User: The target is a DUF1905 domain-containing protein from Actinomycetota. What site is the nanobody facing?

Target: MSAAFTFTATVWLWNGDSAWHFISLPEDVADEIEAITHGHTRGFGSVPVEVRSADVTWKTSIFPDRKSGTYLLPLKKQVRQDLGGCEEDSRVTVTVRIREM

Starting nanobody: QVQLQESGGGLVMTGGSLRLSCAVSGRTSDIWVMAWFRQAPGKEREFVSGMLTAFGSTYSADSVKDRFTISRDKTKNTVYLQMNSLKPEDTAVYYCAAQSNIGENLDVKEEDFDYWGQGTQVTVSS

Structure prediction before any mutation:
């Protein structure tokens, strides 16, 4: 039903504010997600996803970033704690699955 | 805690313009979305325009997207709604709202907003 994508990315901070941690999706993954979701996104263009890393699974949304041309995936505080910490410049491997719309 | 206070409502003629302000105080660093909703007499409250605070991306309801613009002044912790080409059907109480939790969806549904202002009346006369 829904496609899943696995990749490794580096954690970065938006505007240097430690409260906003993100990873960016690779260009090829972003292109596939854009193709799958074309014409079906709502609101801010966000795509609802389920994310898994190691034994941690959570639901969130990814959203397009015009500056980079890809999608950004937020790492909430509770998720970072569950993963044992995801500080700036950490590498994290995730599997992202688009949720039903 | 976050507190929201709207201002700038009033009576305006059809075709006119009005700028609403929403003063934001309290713990503002955790706010993901700022939005405006409105409620006309006898109708349900509906989404008007919203902004992702982290990225400045905006989204407006189709009925207003060419006429209303949401904006933010970070230095004043104030969100604005610029309303142009006003019509009688824009008559409503306008509410400022904030969403502090990155929910499972970044949606514009009323139920996803944690904080609400008291509202400001906008009346558009013929």
């Amino acid at each position: 039903m829904s496609a899943a994508f696995t990749f490794t990315a580096t954690v970065w901070l938006w505007n240097g504010d430690s409260a906003w941690h993100f990873i960016s999706l690779p260009e090829d993954v972003a292109d596939e997600i854009e193709a799958i979701t074309h014409g079906h996104t709502r609101g801010f263009g966000s795509v609802p996803v389920e994310v898994r890393s190691a034994d941690v699974t959570w639901k969130t949304s990814i959203f397009p970033d015009r500056k980079s041309g890809t999608y950004l995936l937020p790492l909430k505080k509770q998720v970072r704690q569950d993963l044992g910490g995801c500080e700036e410049d950490s590498r994290v491997t995730v599997t992202v699955r688009i949720r039903e719309m | 805690q976050v507190q929201l206070q709207e201002s700038g409502g009033g009576l305006v003629m059809t075709g006119g313009s009005l700028r609403l302000s929403c003063a934001v105080s309290g713990r503002t660093s955790d706010i993901w979305v700022m939005a405006w909703f409105r409620q006309a007499p006898g109708k349900e409250r509906e989404f008007v325009s919203g902004m992702l605070t982290a990225f400045g991306s905006t989204y407006s309801a189709d009925s207003v997207k060419d006429r209303f613009t949401i904006s933010r002044d970070k230095t004043k912790n104030t969100v604005y709604l610029q309303m142009n080409s006003l019509k009688p059907e824009d008559t409503a109480v306008y509410y400022c709202a904030a969403q502090s939790n990155i929910g499972e969806n970044l949606d514009v549904k009323e139920e996803d907003f944690d904080y609400w202002g008291q509202g400001t009346q906008v009346t558009v006369s013929s």

Reply: A patch of strands and loops, with the target's aromatic Trp14, Trp20, Phe22, Phe44 and Phe63 alongside its charged Arg42, Asp65, Lys76 and Arg99. Every structure and binding verdict here is computed rather than measured. Numbering is sequential along each chain.

User: Each round mutates the parent, the best nanobody so far. Will the target be bound less tightly after Leu52 to Met?

Reply: No, about equally tightly in the prediction, so the parent stays. In CDR2, leucine rests on target Phe44. The longer methionine also reaches Phe63, without evident benefit.

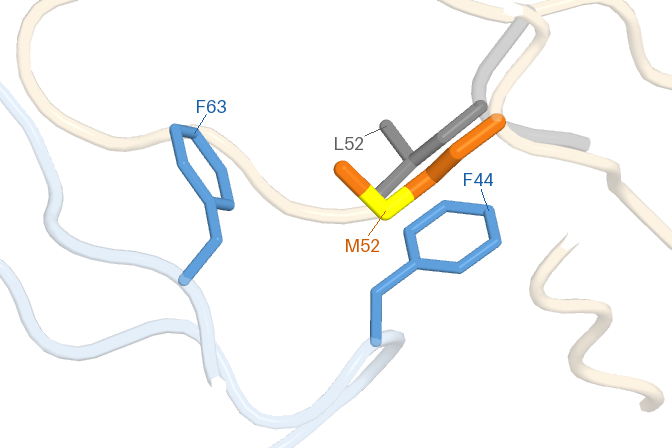
Leu52 to Met beside target Phe44 and Phe63, with the old side chain gray, the new orange and target residues blue. Each close-up shows one of several predicted models, with close polar atoms joined by dashes; the text follows the consensus of the predictions, so the two can differ.

User: Would Leu52 to Met, Ala54 to Val and Phe55 to Arg tighten or loosen the grip?

Reply: Tighten it, as modelled, making a new parent. Met52 again adds target Phe63, and Val54 spreads from target Trp20 to Trp14 and Phe22 as well. Arg55 keeps target Trp14 but trades the other hydrophobic contacts for a salt bridge with Asp65. No single mutation can claim the gain.

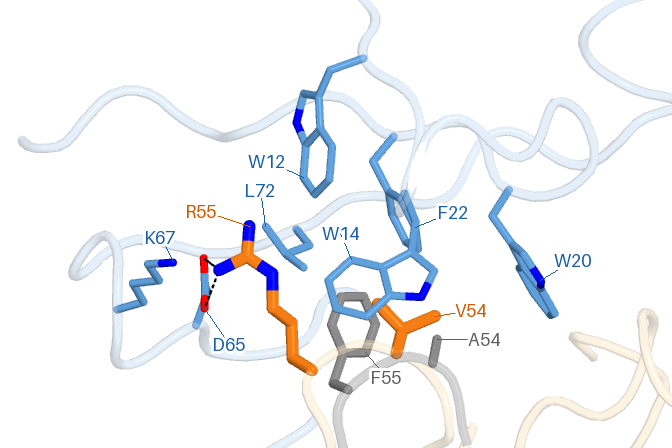
Phe55 to Arg and Ala54 to Val near target Trp14, Trp20 and Asp65.

User: If Thr53 to Val, Asn105 to Val and Leu106 to Met were made, would binding suffer?

Reply: No, it is predicted to hold steady, and the parent stays. Val53 settles against target Trp14. In CDR3, Val105 exchanges a hydrogen bond to target Arg99 for contact with Pro48, while Met106 gains target Phe63 but loses backbone hydrogen bonds. These trades may cancel.

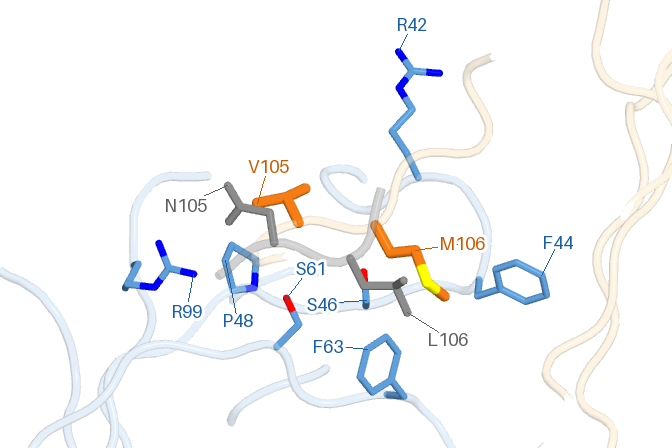
Leu106 to Met and Asn105 to Val near target Pro48, Phe63 and Arg99.

User: Suppose someone made Ile31 to Tyr, Val33 to Phe and Met51 to Tyr. An upgrade?

Reply: No, a predicted downgrade. Both tyrosines only graze the target, like their predecessors, and Phe33 meets target Phe44 as valine does. CDR3 loses contacts, suggesting that the added bulk disturbs the fit.

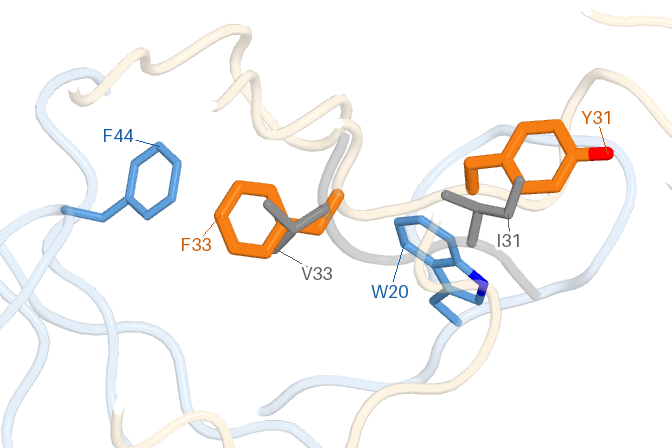
Val33 to Phe and Ile31 to Tyr near target Trp20 and Phe44.

User: Will the target be held less tightly after Met52 to Leu, Val54 to Ala and Asn105 to Val?

Reply: Yes, less tightly, by prediction. Leu52 keeps the same partners, but the smaller Ala54 loses target Trp20. Val105 leaves target Arg99 for Phe44 and Phe63, and CDR3's backbone hydrogen bonds rearrange, so the cause is unclear.

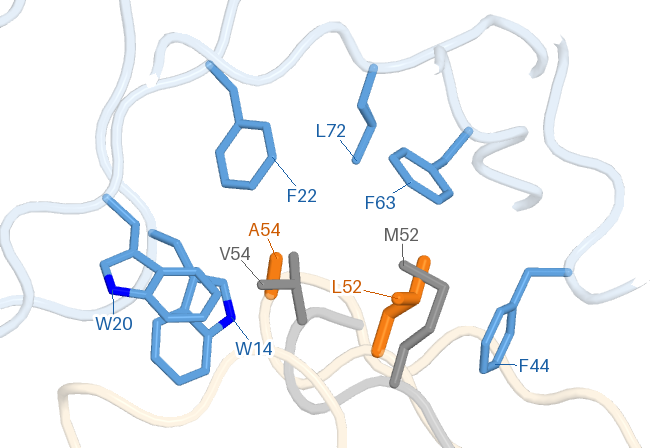
Val54 to Ala and Met52 to Leu near target Trp14, Trp20 and Phe44.

User: Would Val108 to Leu tighten or loosen the grip?

Reply: Tighten it, the prediction says, and it carries forward. This CDR3 residue keeps target Phe44 and adds Gly43, while binder Leu106 gains a backbone-to-backbone hydrogen bond with that glycine. Despite losses elsewhere, the longer side chain may seat the two loops together better.

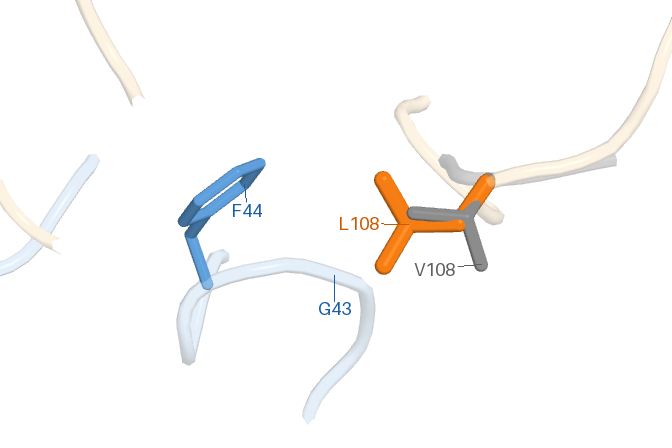
Val108 to Leu beside target Gly43 and Phe44.

User: With Ile102 to Tyr, Gly103 to Leu, Glu104 to Gly and Leu108 to Lys, would binding suffer?

Reply: Yes, predicted binding suffers badly. In the parent, Ile102 touches target Trp20 and Pro74, Glu104 hydrogen-bonds to target Ser61 and Arg99, and Leu108 covers target Phe44. The variant cannot be placed reliably, leaving no new contacts to interpret.

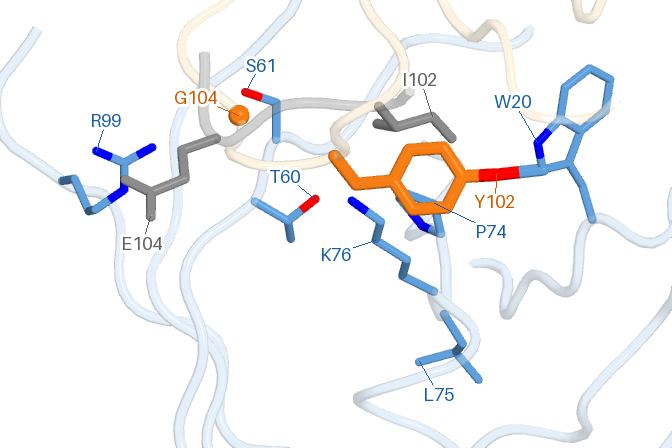
Ile102 to Tyr and Glu104 to Gly with target Trp20, Pro74 and Arg99.

User: Suppose we try Asn105 to Val, Leu106 to Met, Asp107 to Pro and Lys109 to Ile. Is that an upgrade?

Reply: No, a large computed downgrade. Pro107 forfeits aspartate's salt bridge with target Arg42, Met106 loses target Gly43 and Phe44, and Val105 drops the bond to target Arg99. Position 109 has no lasting contact either way. The mutations at 105 and 106 are tolerated in round three, so proline distorting the loop is a plausible cause.

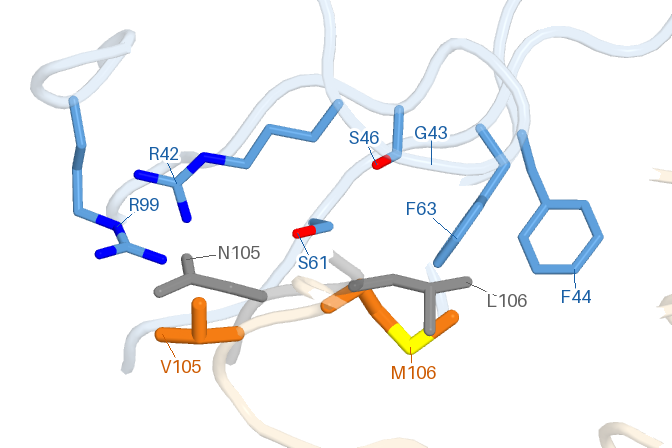
Leu106 to Met and Asn105 to Val near target Arg42, Gly43 and Phe44.

User: Will the target be bound less tightly after Val54 to Thr and Ser57 to Ile?

Reply: Yes, far less tightly, as modelled. Thr54 adds target Phe22 and a backbone hydrogen bond to Trp14, and Ile57 presses on target Phe44, which serine only brushes. Those gains don't explain the drop, though binder Leu106 losing its bond to target Gly43 might contribute.

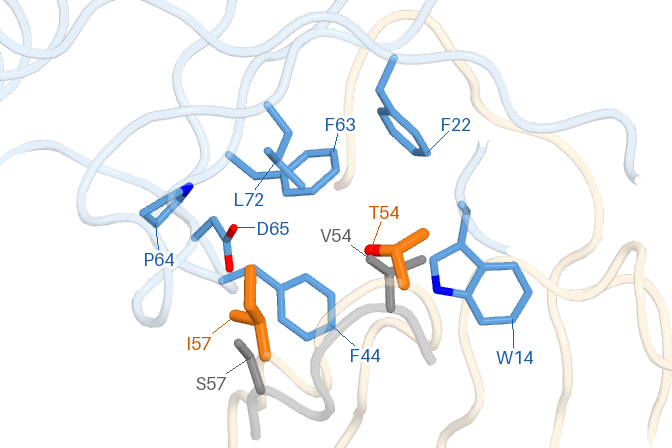
Val54 to Thr and Ser57 to Ile near target Trp14, Phe22 and Phe44.

User: Would Gly103 to Pro and Asn105 to Val tighten or loosen the hold?

Reply: Tighten it, by prediction, and both join the parent. Val105 gives up the hydrogen bond to target Arg99 and lies against Arg42 and Pro48. Pro103, like glycine, hardly meets the target, so any contribution may come from stiffening CDR3.

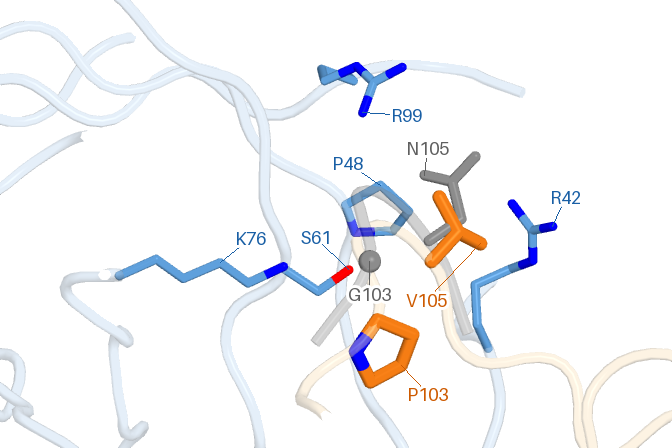
Asn105 to Val and Gly103 to Pro near target Arg42, Pro48 and Lys76.

User: If Leu106 to Met were made alone, would binding suffer?

Reply: No, it is expected to hold steady, leaving the parent unchanged. Both hydrophobic residues touch target Gly43, Phe44 and Phe63 and make the backbone bond to Gly43.

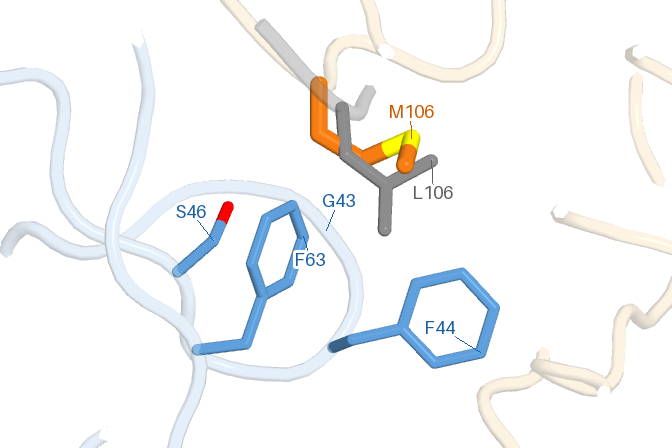
Leu106 to Met beside target Gly43, Phe44 and Phe63.

User: Suppose someone changed Ile102 to Val. Would that be an upgrade?

Reply: No, a modelled downgrade. Valine retains target Trp20, Phe63, Pro74 and Lys76 but loses Phe22, and binder Glu104 loses polar contacts. The previous round tolerates those same losses, so poorer filling of this hydrophobic space may be the better explanation.

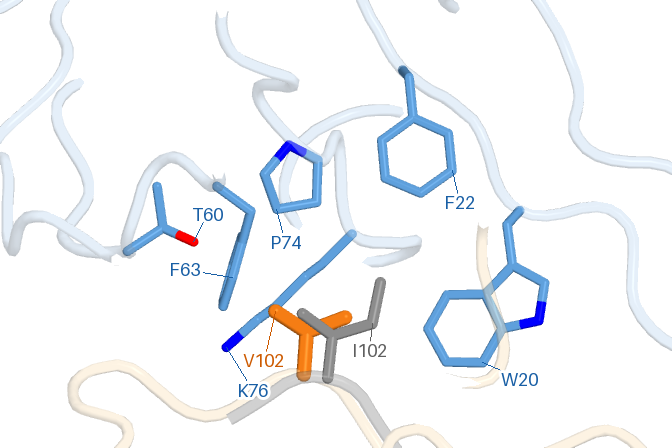
Ile102 to Val among target Trp20, Phe22, Phe63 and Pro74.

User: Will the target be held less tightly after Leu106 to Met and Lys109 to Thr?

Reply: No, about equally tightly in the prediction, and the parent stays. Methionine preserves leucine's contacts, and neither residue at 109 steadily engages the target.

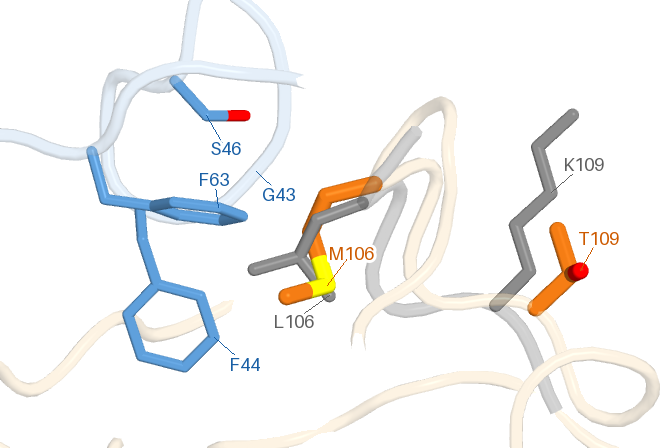
Leu106 to Met and Lys109 to Thr with target Gly43, Phe44 and Phe63.

User: Would Thr28 to Ile, Ser100 to Thr, Asn101 to Asp and Leu106 to Met tighten or loosen the grip?

Reply: Tighten it, as computed, giving a new parent. Position 101, previously unengaged, forms a salt bridge with target Lys76. Thr100 now skims target Trp20, and Met106 keeps leucine's partners. Position 28 in CDR1 stays off the target, though neighbouring Ser29 gains a backbone hydrogen bond to target Trp20. The credit cannot be pinned on one mutation.

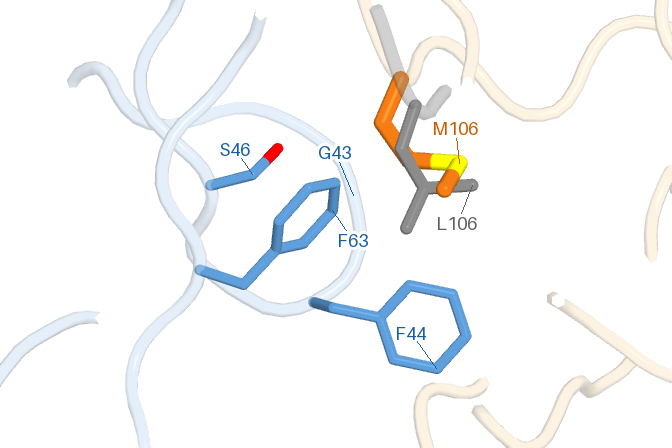
Leu106 to Met near target Gly43, Phe44, Ser46 and Phe63.

User: With Arg55 to Phe and Val105 to Asp, would binding suffer?

Reply: No, predicted binding holds steady, so neither is kept. Phe55 surrenders the salt bridge with target Asp65 and shifts onto Phe22, Phe63 and Leu72. Asp105 makes the opposite trade, replacing packing with salt bridges to target Arg42 and Arg99. The effects may offset, or both may be small.

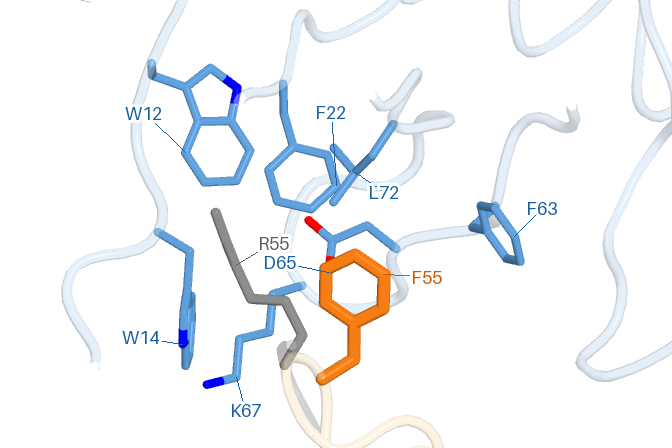
Arg55 to Phe near target Phe22, Phe63, Asp65 and Leu72.

User: Suppose we make Arg55 to Asn, Asp101 to Gln, Asp107 to Leu and Leu108 to Ile. An upgrade?

Reply: No, a predicted downgrade. Salt bridges to target Asp65, Lys76 and Arg42 disappear, although Asn55 still hydrogen-bonds to that aspartate and Ile108 keeps target Phe44. Removing the charge pairs together is a likely cost.

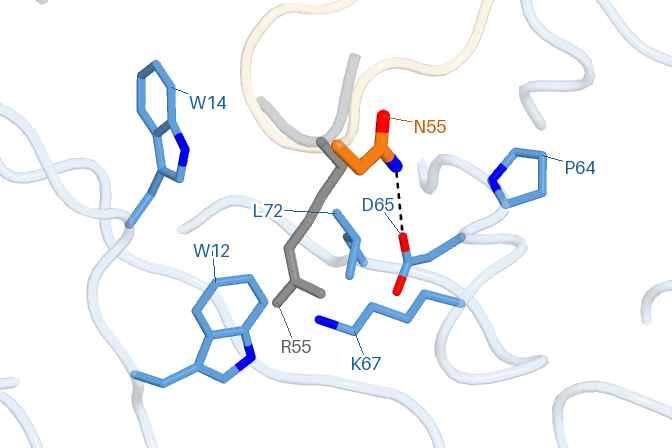
Arg55 to Asn near target Trp12, Trp14 and Asp65.

User: Will the target be bound less tightly after Met52 to Glu and Thr58 to Ile?

Reply: Yes, less tightly, as modelled. Glu52 keeps target Phe44 but loses Phe63, and binder Arg55 slips off target Trp12 and Trp14. Position 58 remains marginal. A carboxylate probably suits this aromatic surface poorly.

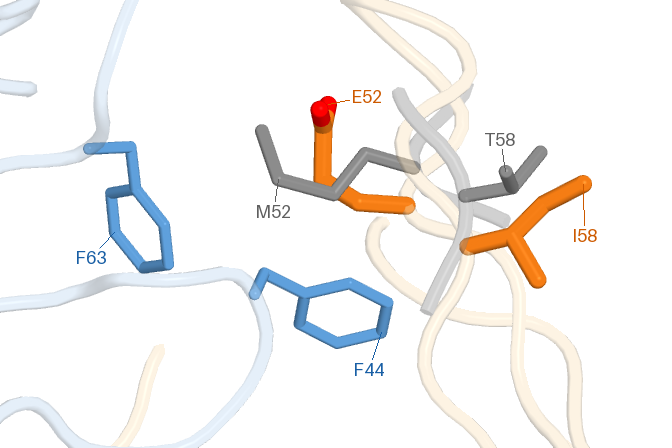
Met52 to Glu and Thr58 to Ile near target Phe44 and Phe63.

User: Would Asp101 to Glu tighten or loosen the grip?

Reply: Likely neither, by prediction, so aspartate stays. The longer glutamate loses the salt bridge with target Lys76, which cautions against crediting that bridge for round fourteen's gain.

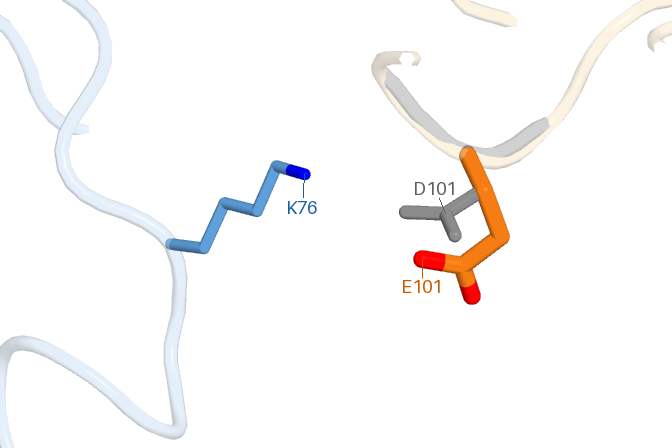
Asp101 to Glu with target Lys76.

User: If Val54 to Tyr, Ile102 to Ala and Met106 to Phe were made, would binding suffer?

Reply: Yes, severely, in the prediction. Ala102 keeps its backbone hydrogen bond to target Lys76 but loses all of isoleucine's packing. Tyr54 trades target Trp20 for Leu72, while Phe106 retains most contacts. Truncating 102 is a likely contributor, given round twelve.

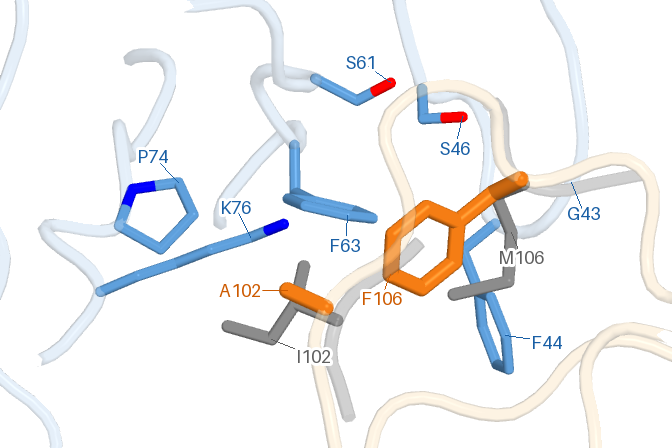
Met106 to Phe and Ile102 to Ala near target Phe44, Phe63 and Pro74.

User: Which design is best overall?

Reply: Round fourteen's, predicted to bind far better than the start. Its new residues are Ile28, Met52, Val54, Arg55, Thr100, Asp101, Pro103, Val105, Met106 and Leu108.

Final nanobody: QVQLQESGGGLVMTGGSLRLSCAVSGRISDIWVMAWFRQAPGKEREFVSGMMTVRGSTYSADSVKDRFTISRDKTKNTVYLQMNSLKPEDTAVYYCAAQTDIPEVMDLKEEDFDYWGQGTQVTVSS

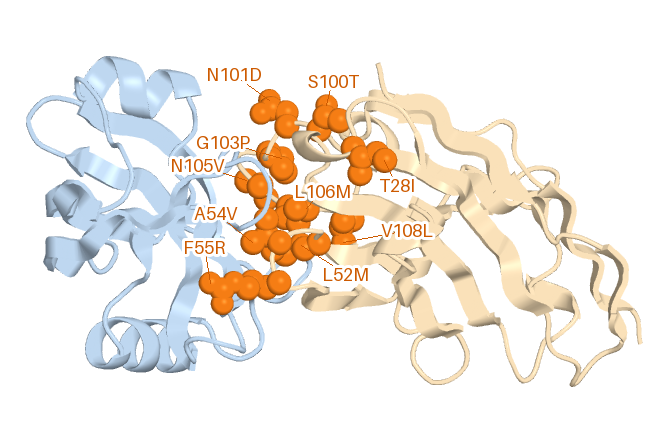
The final complex, with the target pale blue, the binder pale orange and side chains differing from the start as orange spheres.

User: What does this target want from a binder?

Reply: The predictions favor hydrophobic cover for its aromatic residues, supplied by binder Trp32, Val33, Met52, Val54 and Tyr59 together with CDR3. Single mutations support isoleucine over valine at 102, against target Trp20 and Pro74, and leucine over valine at 108, against target Phe44. Position 106 takes leucine or methionine, with its backbone bonded to target Gly43, and binder Pro103 and Val105 are favored as a pair.

Binder Arg55 and Asp107 match target Asp65 and Arg42 in charge, though not every salt bridge appears necessary. The predictions argue against shrinking 102 and, from combined mutations only, against charge at 52, proline at 107, threonine at 54 with isoleucine at 57, extra rings at 31, 33 and 51, or stripping several charge pairs at once.